The target was a peroxiredoxin from Alphaproteobacteria.

Target sequence: MRIKTFFAGLALSGLTACASMPPTPPPAKERTDAMLTIITSADPETQLMALVLTRSAMEAGERPHILLCSAGGDLALKDAPASATAPLQPKGASPQGLLKMLMSGGVGVEVCAIYLPNRPFGAEALLDGVGVAKPEDMGARIAAPGETILSF

Starting binder sequence: DIYTRISDRIYNNAPDDADPIDFFEEILKEILEARKSVPRTVVDMNEYFRMFRERQERIEAAR

Predicted starting complex, target first:
Amino acid sequence: MRIKTFFAGLALSGLTACASMPPTPPPAKERTDAMLTIITSADPETQLMALVLTRSAMEAGERPHILLCSAGGDLALKDAPASATAPLQPKGASPQGLLKMLMSGGVGVEVCAIYLPNRPFGAEALLDGVGVAKPEDMGARIAAPGETILSF
Amino acid sequence: DIYTRISDRIYNNAPDDADPIDFFEEILKEILEARKSVPRTVVDMNEYFRMFRERQERIEAAR
Repeated sequence: MRIKTFFAGLALSGLTACASMPPTPPPAKERTDAMLTIITSADPETQLMALVLTRSAMEAGERPHILLCSAGGDLALKDAPASATAPLQPKGASPQGLLKMLMSGGVGVEVCAIYLPNRPFGAEALLDGVGVAKPEDMGARIAAPGETILSF
Repeated sequence: DIYTRISDRIYNNAPDDADPIDFFEEILKEILEARKSVPRTVVDMNEYFRMFRERQERIEAAR
């Protein structure tokens, strides 16, 4: 019924029939369903909630991408801290466990460009499928119209 | 203003026994609806998590 309400308003404005009709506003540009989840926290409950909400957004039709910065980058390590793999209530999921499930579901995952240069290891330490964000690509994504950015 | 609406929901409208997952899934729906009227939506979720925890602690302390 929302579409009908929009059109009803438009119809009322069209009754003045001079040779030039009032301009119809252009259709709103498609909003992107793109979402960026940025995880910086070392806290495993915060990390898990970020990933739960990202999954919920996917289920609502969003197309999320995950950016892992600072301590959040440790979620993407093959040899992650114990907090990343420890199960949490209520369902026994771990932050890295849910991250892997989201990647398997097609969610893009990258670490921040400055993550690896400040660590004693390189890209070989990252889980397969995890990329390294380029600053220019991430800048373009953050600037994209309609982007929803959630930081954790 | 999304900040004011979410803050009000946390402090004035959350049930005393709110499940954090269910509560923040409703907050997410509100954020996603609000983005339709603005060109970009940026949300610091840690601020809302901190507010929620403080409220729950006050409820527990008042029992």

All structures and effects described here were predicted by computer models, and none was checked in the laboratory.

## Candidate 1: P39G/T41V

In the starting binder, loop residue P39 made a backbone hydrogen bond with target G146. Strand residue T41 paired with the backbone of target E147 and I149 and rested against T148.

P39G/T41V was predicted to be beneficial and became the parent for subsequent mutations. The backbone bonds at both positions persisted, while binder R35 traded its links to target R31 and D33 for contacts with T32 and G146. Glycine may have relaxed the loop, and valine generally suits strands, but this candidate could not separate their contributions.

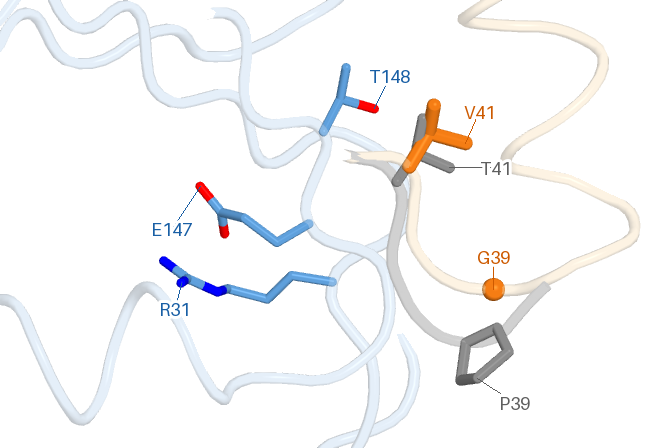
P39G/T41V, with old side chains in gray, new ones in orange, and target R31, E147 and T148 in blue. In every panel, a dashed line is a polar contact in that particular model; the discussion ignores those that don't recur across predictions.

## Candidate 2: I21M/R40F

Binder I21, in the second helix, lay against target M49 and P90, while binder R40 hydrogen-bonded to the backbone of target I142.

I21M/R40F came out behind in the prediction and was dropped. The methionine touched target M49 and V52 but not P90, and the phenylalanine only grazed I142 and the following loop. Giving up a hydrogen bond for a poorly buried ring was one plausible cost.

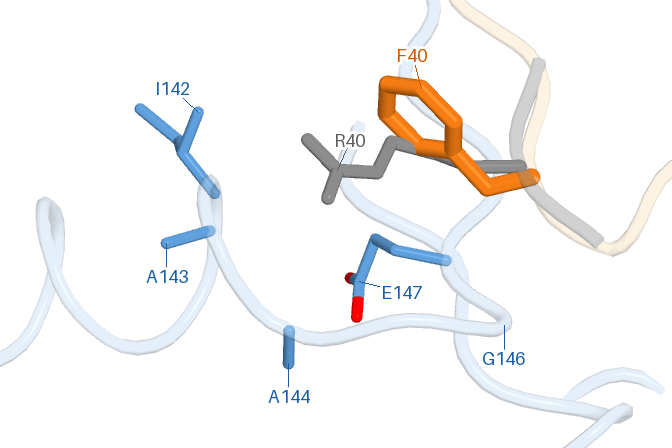
R40F beside target I142, A144, G146 and E147.

## Candidate 3: S37N

S37N changed a serine in the binder's second helix that had no lasting contact with the target.

The mutation was predicted to be neutral, so the parent stayed. Asparagine did not engage the target either, which probably explained the indifference.

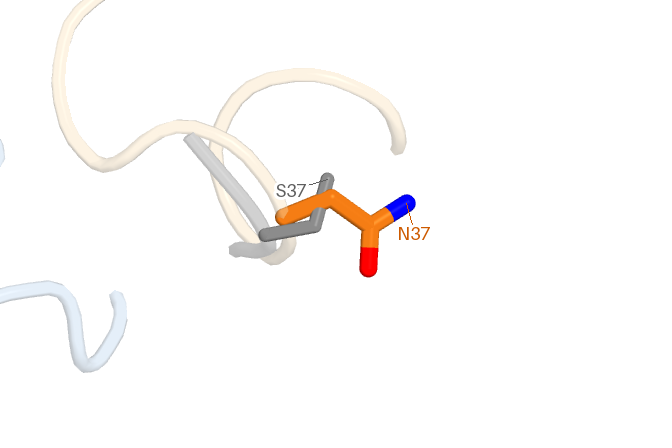
S37N, with no target residue near enough to be drawn.

## Candidate 4: I31V/R53Q

Binder I31 sat against target L150, and binder R53, in the third helix, brushed target T46.

I31V/R53Q underperformed in silico and was discarded. The valine only skimmed target T148 and L150, and the glutamine scarcely reached E45. Binder F49 shifted from target F152 toward E45, and binder I21 lost target M49. Looser hydrophobic packing was a likely cause, though neither mutation was tried alone.

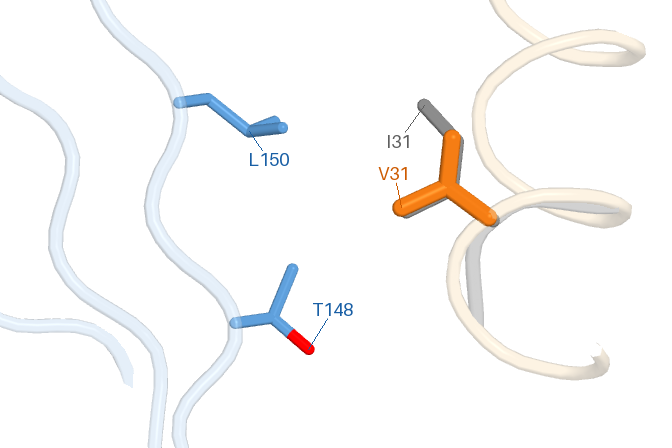
I31V near target T148 and L150.

## Candidate 5: M45S

M45S replaced a methionine in the binder's third helix that nestled against target L150 and F152 and shared a backbone hydrogen bond with S151.

It was expected to reduce affinity sharply and was rejected. The model could not place this binder on the target with confidence, so no new contacts could be assigned. Small, polar serine probably left the interface without an important hydrophobic anchor.

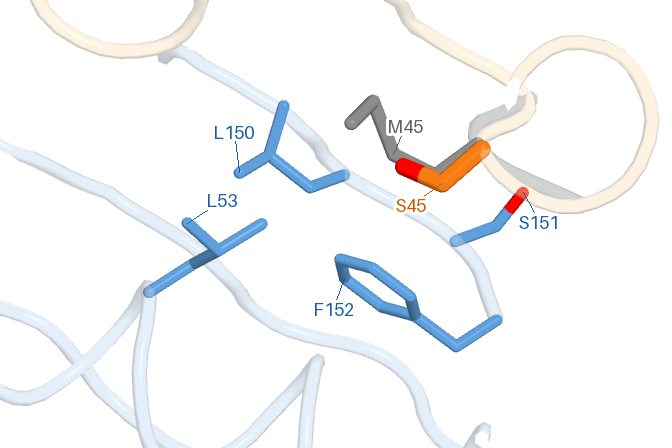
M45S with target L53, L150, S151 and F152.

## Candidate 6: L32E

L32E introduced a charge into the binder's second helix, where leucine had leaned on target E62 and T148.

The change was predicted to be deleterious, and leucine stayed. Glutamate formed a hydrogen bond to target T148 but sat close to the negatively charged E62, and binder L28 lost contact with target S56. Repulsion probably outweighed the new bond.

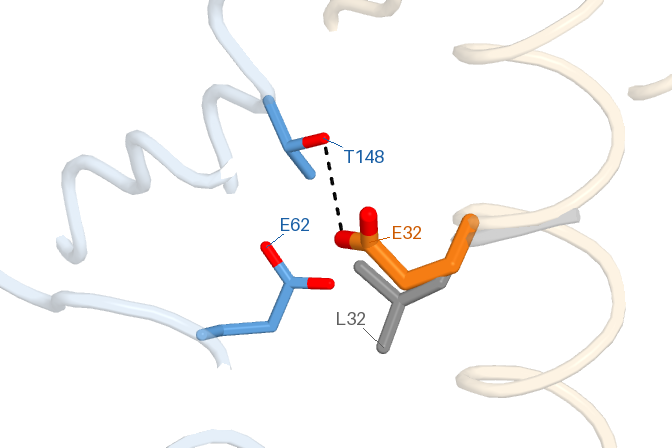
L32E next to target E62 and T148.

## Candidate 7: E25V/R35K

Binder E25 hydrogen-bonded to target S56. Further along the same helix, R35 formed a salt bridge with target E62, touched G146, and hydrogen-bonded to T148 and the backbone of T32 and A34.

E25V/R35K came out level with the parent in the prediction and was not adopted. Valine made only glancing contact with target L53 and S56, while lysine reproduced the arginine's polar interactions. This suggested that the bond to S56 was dispensable, although the two effects might have cancelled.

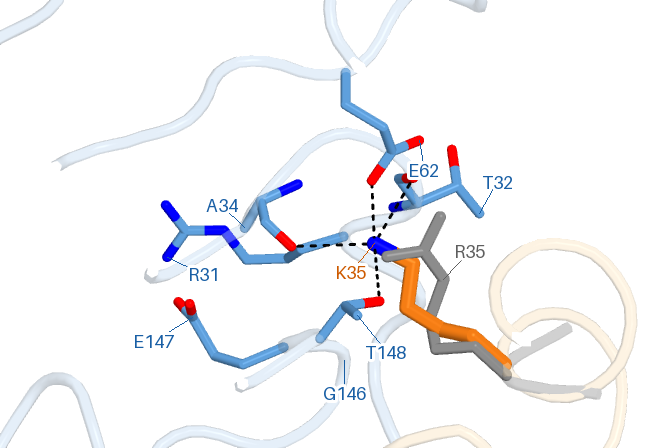
R35K among target T32, A34, E62 and T148.

## Candidate 8: F49I

F49I exchanged an aromatic ring in the binder's third helix for a branched aliphatic side chain. The ring had contacted target T46, M49 and F152.

The candidate outperformed the parent in silico and replaced it. Isoleucine kept target M49 and F152. Binder R53 gained a salt bridge with target E45, and binder F24 and E25 reached target M49 and L53, respectively, although binder I21 left target P90. The smaller side chain apparently let its neighbors settle closer to the target.

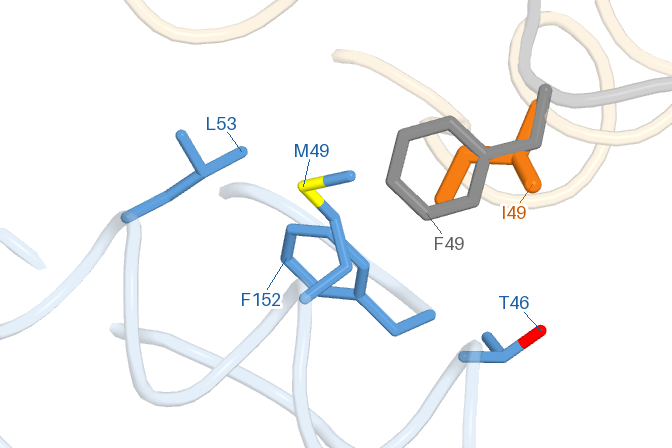
F49I with target T46, M49, L53 and F152.

## Candidate 9: I49A

I49A shortened the same binder position further, removing most of the isoleucine that lay against target M49 and F152.

It came out far behind in the prediction, so isoleucine was retained. Alanine made no stable contact, and binder R53 lost its links to target E45 and T46. The site seemed to need intermediate bulk: phenylalanine may have crowded it, whereas alanine left it unfilled.

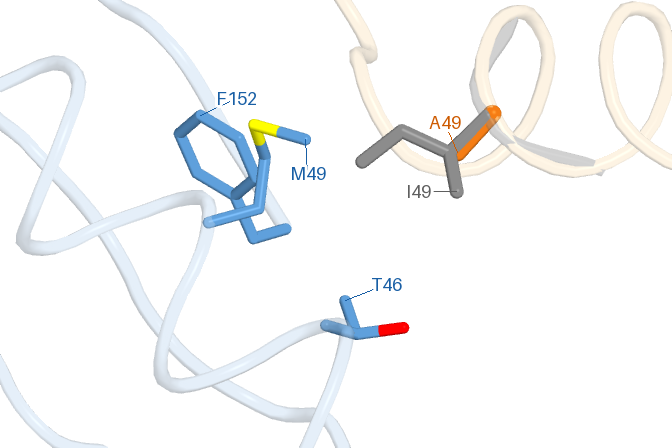
I49A facing target T46, M49 and F152.

## Candidate 10: R35K

R35K now appeared alone, replacing the binder arginine that linked target E62, T148 and the backbone of T32 and A34.

No appreciable change in affinity was expected, and the parent kept arginine. Lysine held all of those partners and added a hydrogen bond to the backbone of target G146. Either long, positively charged side chain seemed able to serve here.

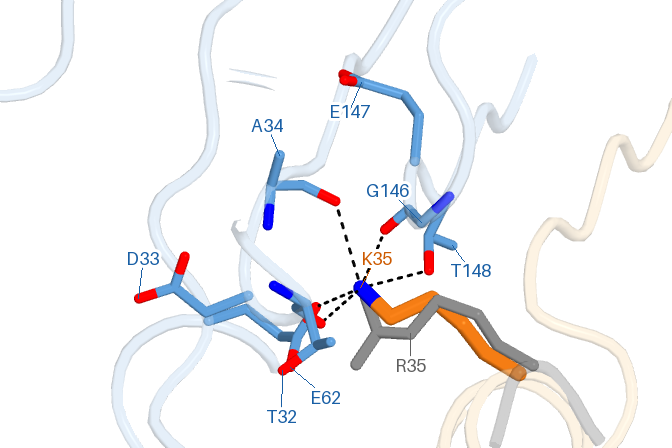
R35K surrounded by target T32, A34, E62, G146 and T148.

## Candidate 11: V41T

V41T restored the original threonine in the binder's strand, where valine had made backbone hydrogen bonds with target E147 and I149.

The reversion was expected to reduce affinity and was not kept. Threonine paired with target I149 but no longer with E147, and binder R53 lost its bond to target T46. Because the two side chains are similar in shape, valine's nonpolar character may have steadied the strand. This supported a contribution from T41V in the first candidate, while leaving that of P39G unresolved.

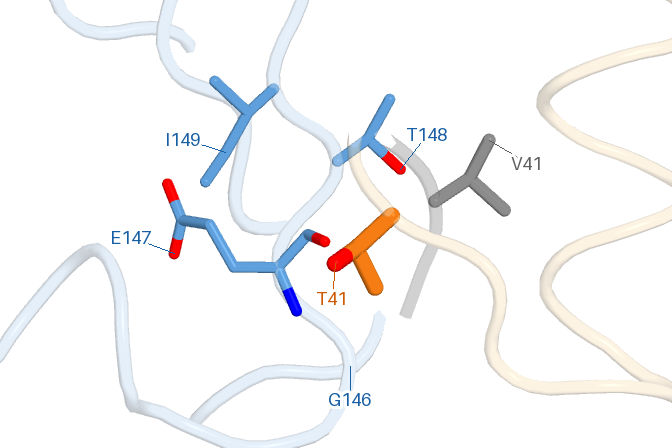
V41T alongside target G146, E147, T148 and I149.

## Candidate 12: L28E/L32E

L28E/L32E altered successive turns of the binder's second helix. The first leucine had covered target L53, S56 and A57, and the second had touched target E62 and T148.

The pair was predicted to be strongly deleterious and was rejected. Binder E28 retained only target L53, while binder E32 again bonded to target T148 close to the like charge of E62. The setback exceeded that of L32E on the earlier parent, suggesting an added penalty for placing charge on a largely nonpolar patch.

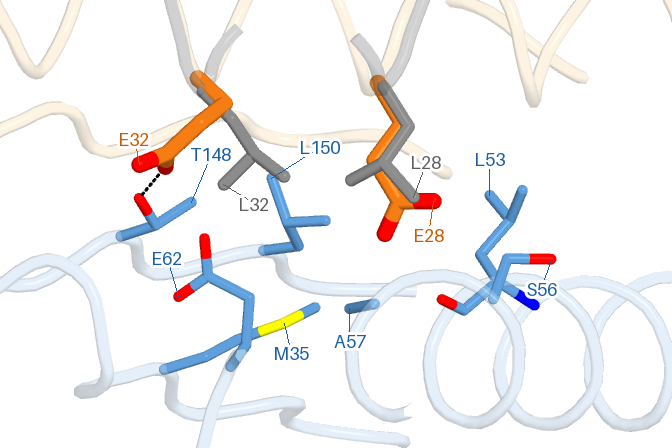
L28E/L32E opposite target L53, S56, A57, E62 and T148.

## Candidate 13: V42L

V42L enlarged a residue in the binder's strand that rested on target I149.

In silico it performed about as well as the parent, which remained in place. Leucine touched the same target residue and reached no others, so its extra carbon probably had little to add.

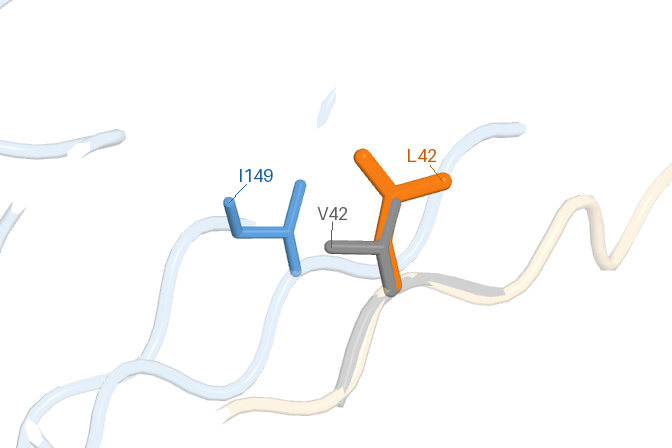
V42L beside target I149.

## Candidate 14: M45Y

M45Y put a ring in place of the binder methionine that contacted target L150 and F152 and paired with the backbone of S151.

This candidate underperformed by a wide margin in silico and was dropped. Tyrosine kept those contacts and even reached target L53, but backbone bonds disappeared between binder V41 and target E147 and between binder N46 and target S151. The rigid ring may have pried at the strand pairing. Together with M45S, this pointed to a site suited to methionine's size and flexibility.

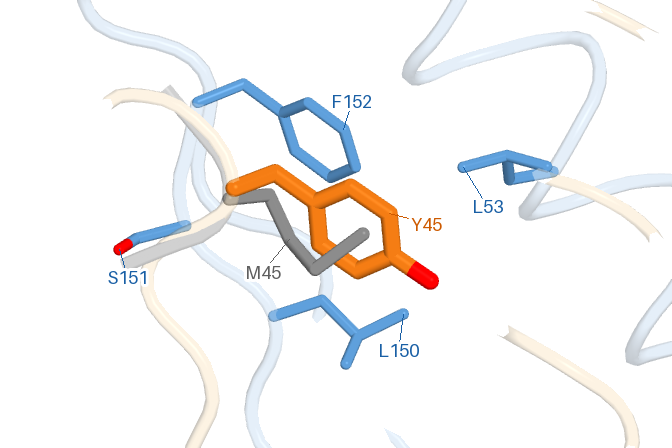
M45Y among target L53, L150, S151 and F152.

## Candidate 15: E25K

E25K reversed the charge of a binder residue that lay against target L53 and S56 and hydrogen-bonded to the latter.

The reversal was predicted to be neutral and was not carried forward. Lysine only brushed target V52, L53 and S56. As with the earlier valine, losing the hydrogen bond appeared to cost little, perhaps because water could satisfy the same groups.

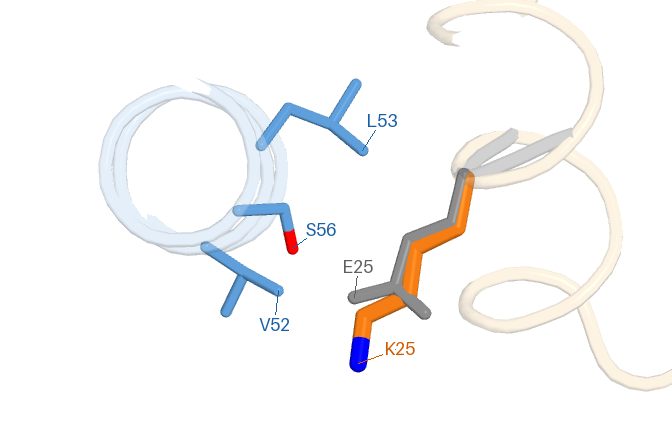
E25K near target V52, L53 and S56.

## Candidate 16: F24W/L28K

In the binder's second helix, F24 covered target M49 and L53, while L28 lay across target L53, S56 and A57.

F24W/L28K was expected to reduce affinity greatly, and the parent stood. Tryptophan kept both of the phenylalanine's partners, although binder I21 lost target M49. Lysine stayed on target L53 and hydrogen-bonded to S56 but left A57. Partly burying a charge was a likely cost, but the bulkier tryptophan could also have contributed.

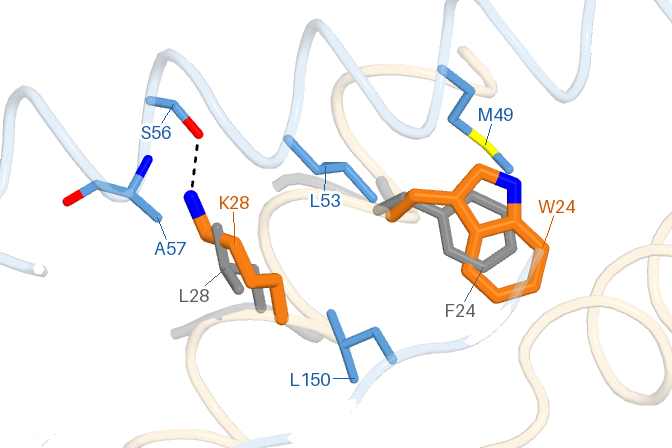
F24W/L28K with target M49, L53, S56 and A57.

## Candidate 17: L28F/N46E

L28F/N46E changed the binder leucine resting on target L53, S56 and A57, together with a third-helix asparagine that touched target F152 and paired with the backbone of S151.

The combination came out behind in the prediction and was set aside. Glutamate preserved the asparagine's contacts. Phenylalanine reached target M35 and L150 but left L53, and binder L32 lost target T148, hinting that the ring disturbed the seating of the helix.

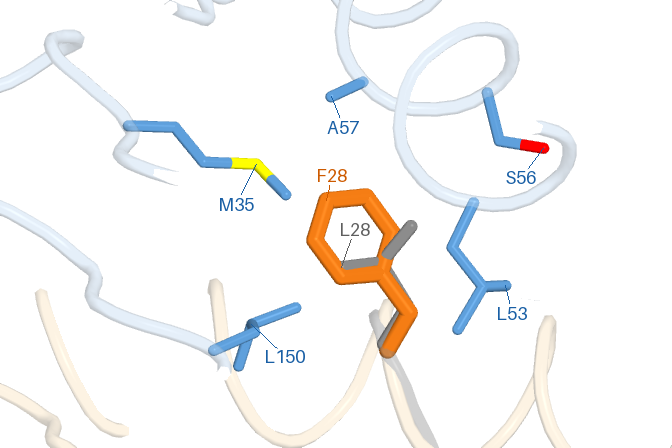
L28F amid target M35, L53, S56, A57 and L150.

## Candidate 18: L28F

L28F was then made alone, replacing the same binder leucine over target L53, S56 and A57.

The single mutation was predicted to be severely deleterious and was rejected. The ring again traded target L53 for M35 and L150, while binder F24 and L32 lost target L53 and T148, respectively. Phenylalanine was probably too bulky for the site. N46E may have softened the damage in the previous candidate, though its own contacts did not explain how.

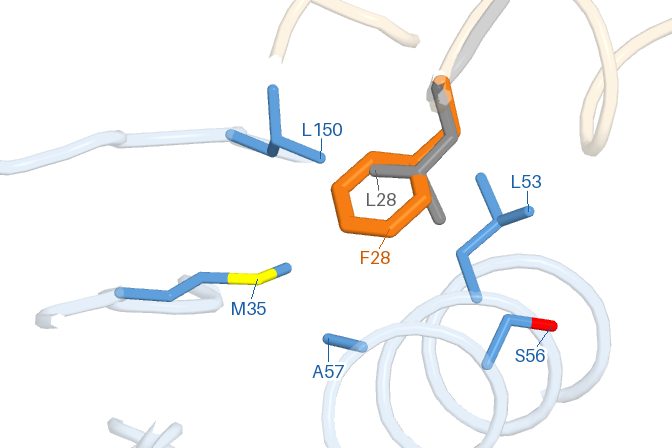
L28F with target M35, L53, S56, A57 and L150.

## Candidate 19: R35E/R53V

R35E/R53V replaced two binder arginines. R35 had formed a salt bridge with target E62 amid its hydrogen bonds, and R53 had formed salt bridges with target D43 and E45 and a hydrogen bond to T46.

The candidate came out far behind in the prediction and was discarded. The glutamate found a salt bridge with target K29 but sat near E62, and the valine had no persistent partner. Backbone bonds to target E147 and S151 also vanished. Lost charge complementarity was the likely cause, with each mutation's share unknown.

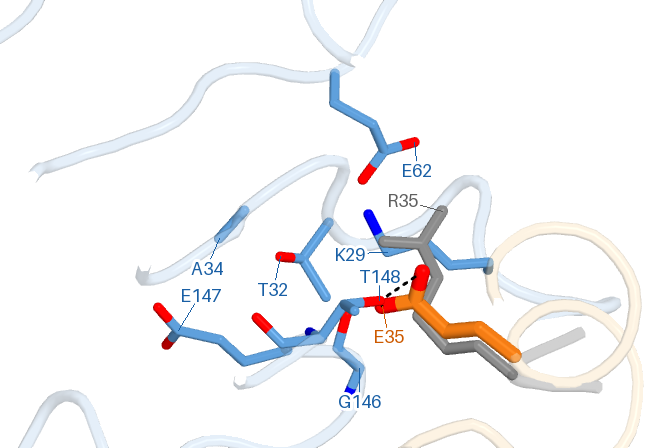
R35E near target K29, T32, A34, E62 and T148.

## The final design and what the predictions favor

The best design was candidate 8, carrying P39G/T41V/F49I. It came out far ahead of the starting binder in the prediction, and its interface was modelled with confidence.

Final binder sequence: DIYTRISDRIYNNAPDDADPIDFFEEILKEILEARKSVGRVVVDMNEYIRMFRERQERIEAAR

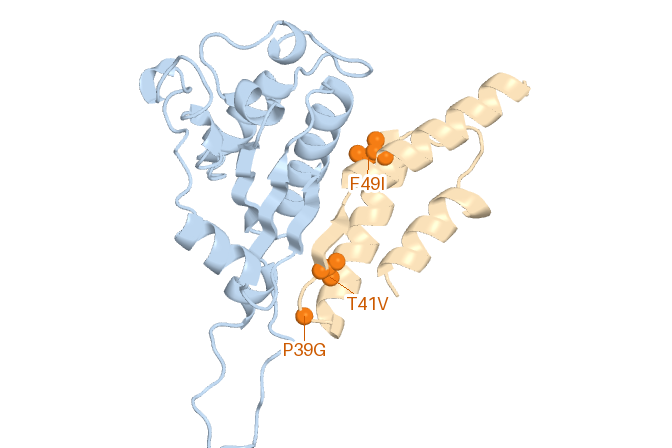
The final complex, with the target in pale blue, the binder in pale orange, and side chains that differ from the start as orange spheres.

The predictions favor a binder whose residues 39 to 46 pair, backbone to backbone, with target G146 to S151. Valine is preferred over threonine at binder position 41, while position 42 accepts valine or leucine.

Beside that strand, they favor closely fitted hydrophobic side chains: binder L28 on target L53, S56 and A57, binder M45 on target L150 and F152, and binder I49 on target M49 and F152. Binder F24, I31 and L32 extend this surface, though F24 and I31 were changed only alongside other mutations.

Near the target's acidic residues, the models favor positive charge: arginine or lysine at binder position 35 for target E62, and probably arginine at binder position 53 for target D43 and E45. Binder positions 25 and 37 appear tolerant.

On the binder, the predictions argue against glutamate at 32, phenylalanine and probably any charge at 28, serine or tyrosine at 45, and a side chain as small as alanine at 49. They favor side chains that fill their own site while leaving the neighboring packing and the strand pairing intact.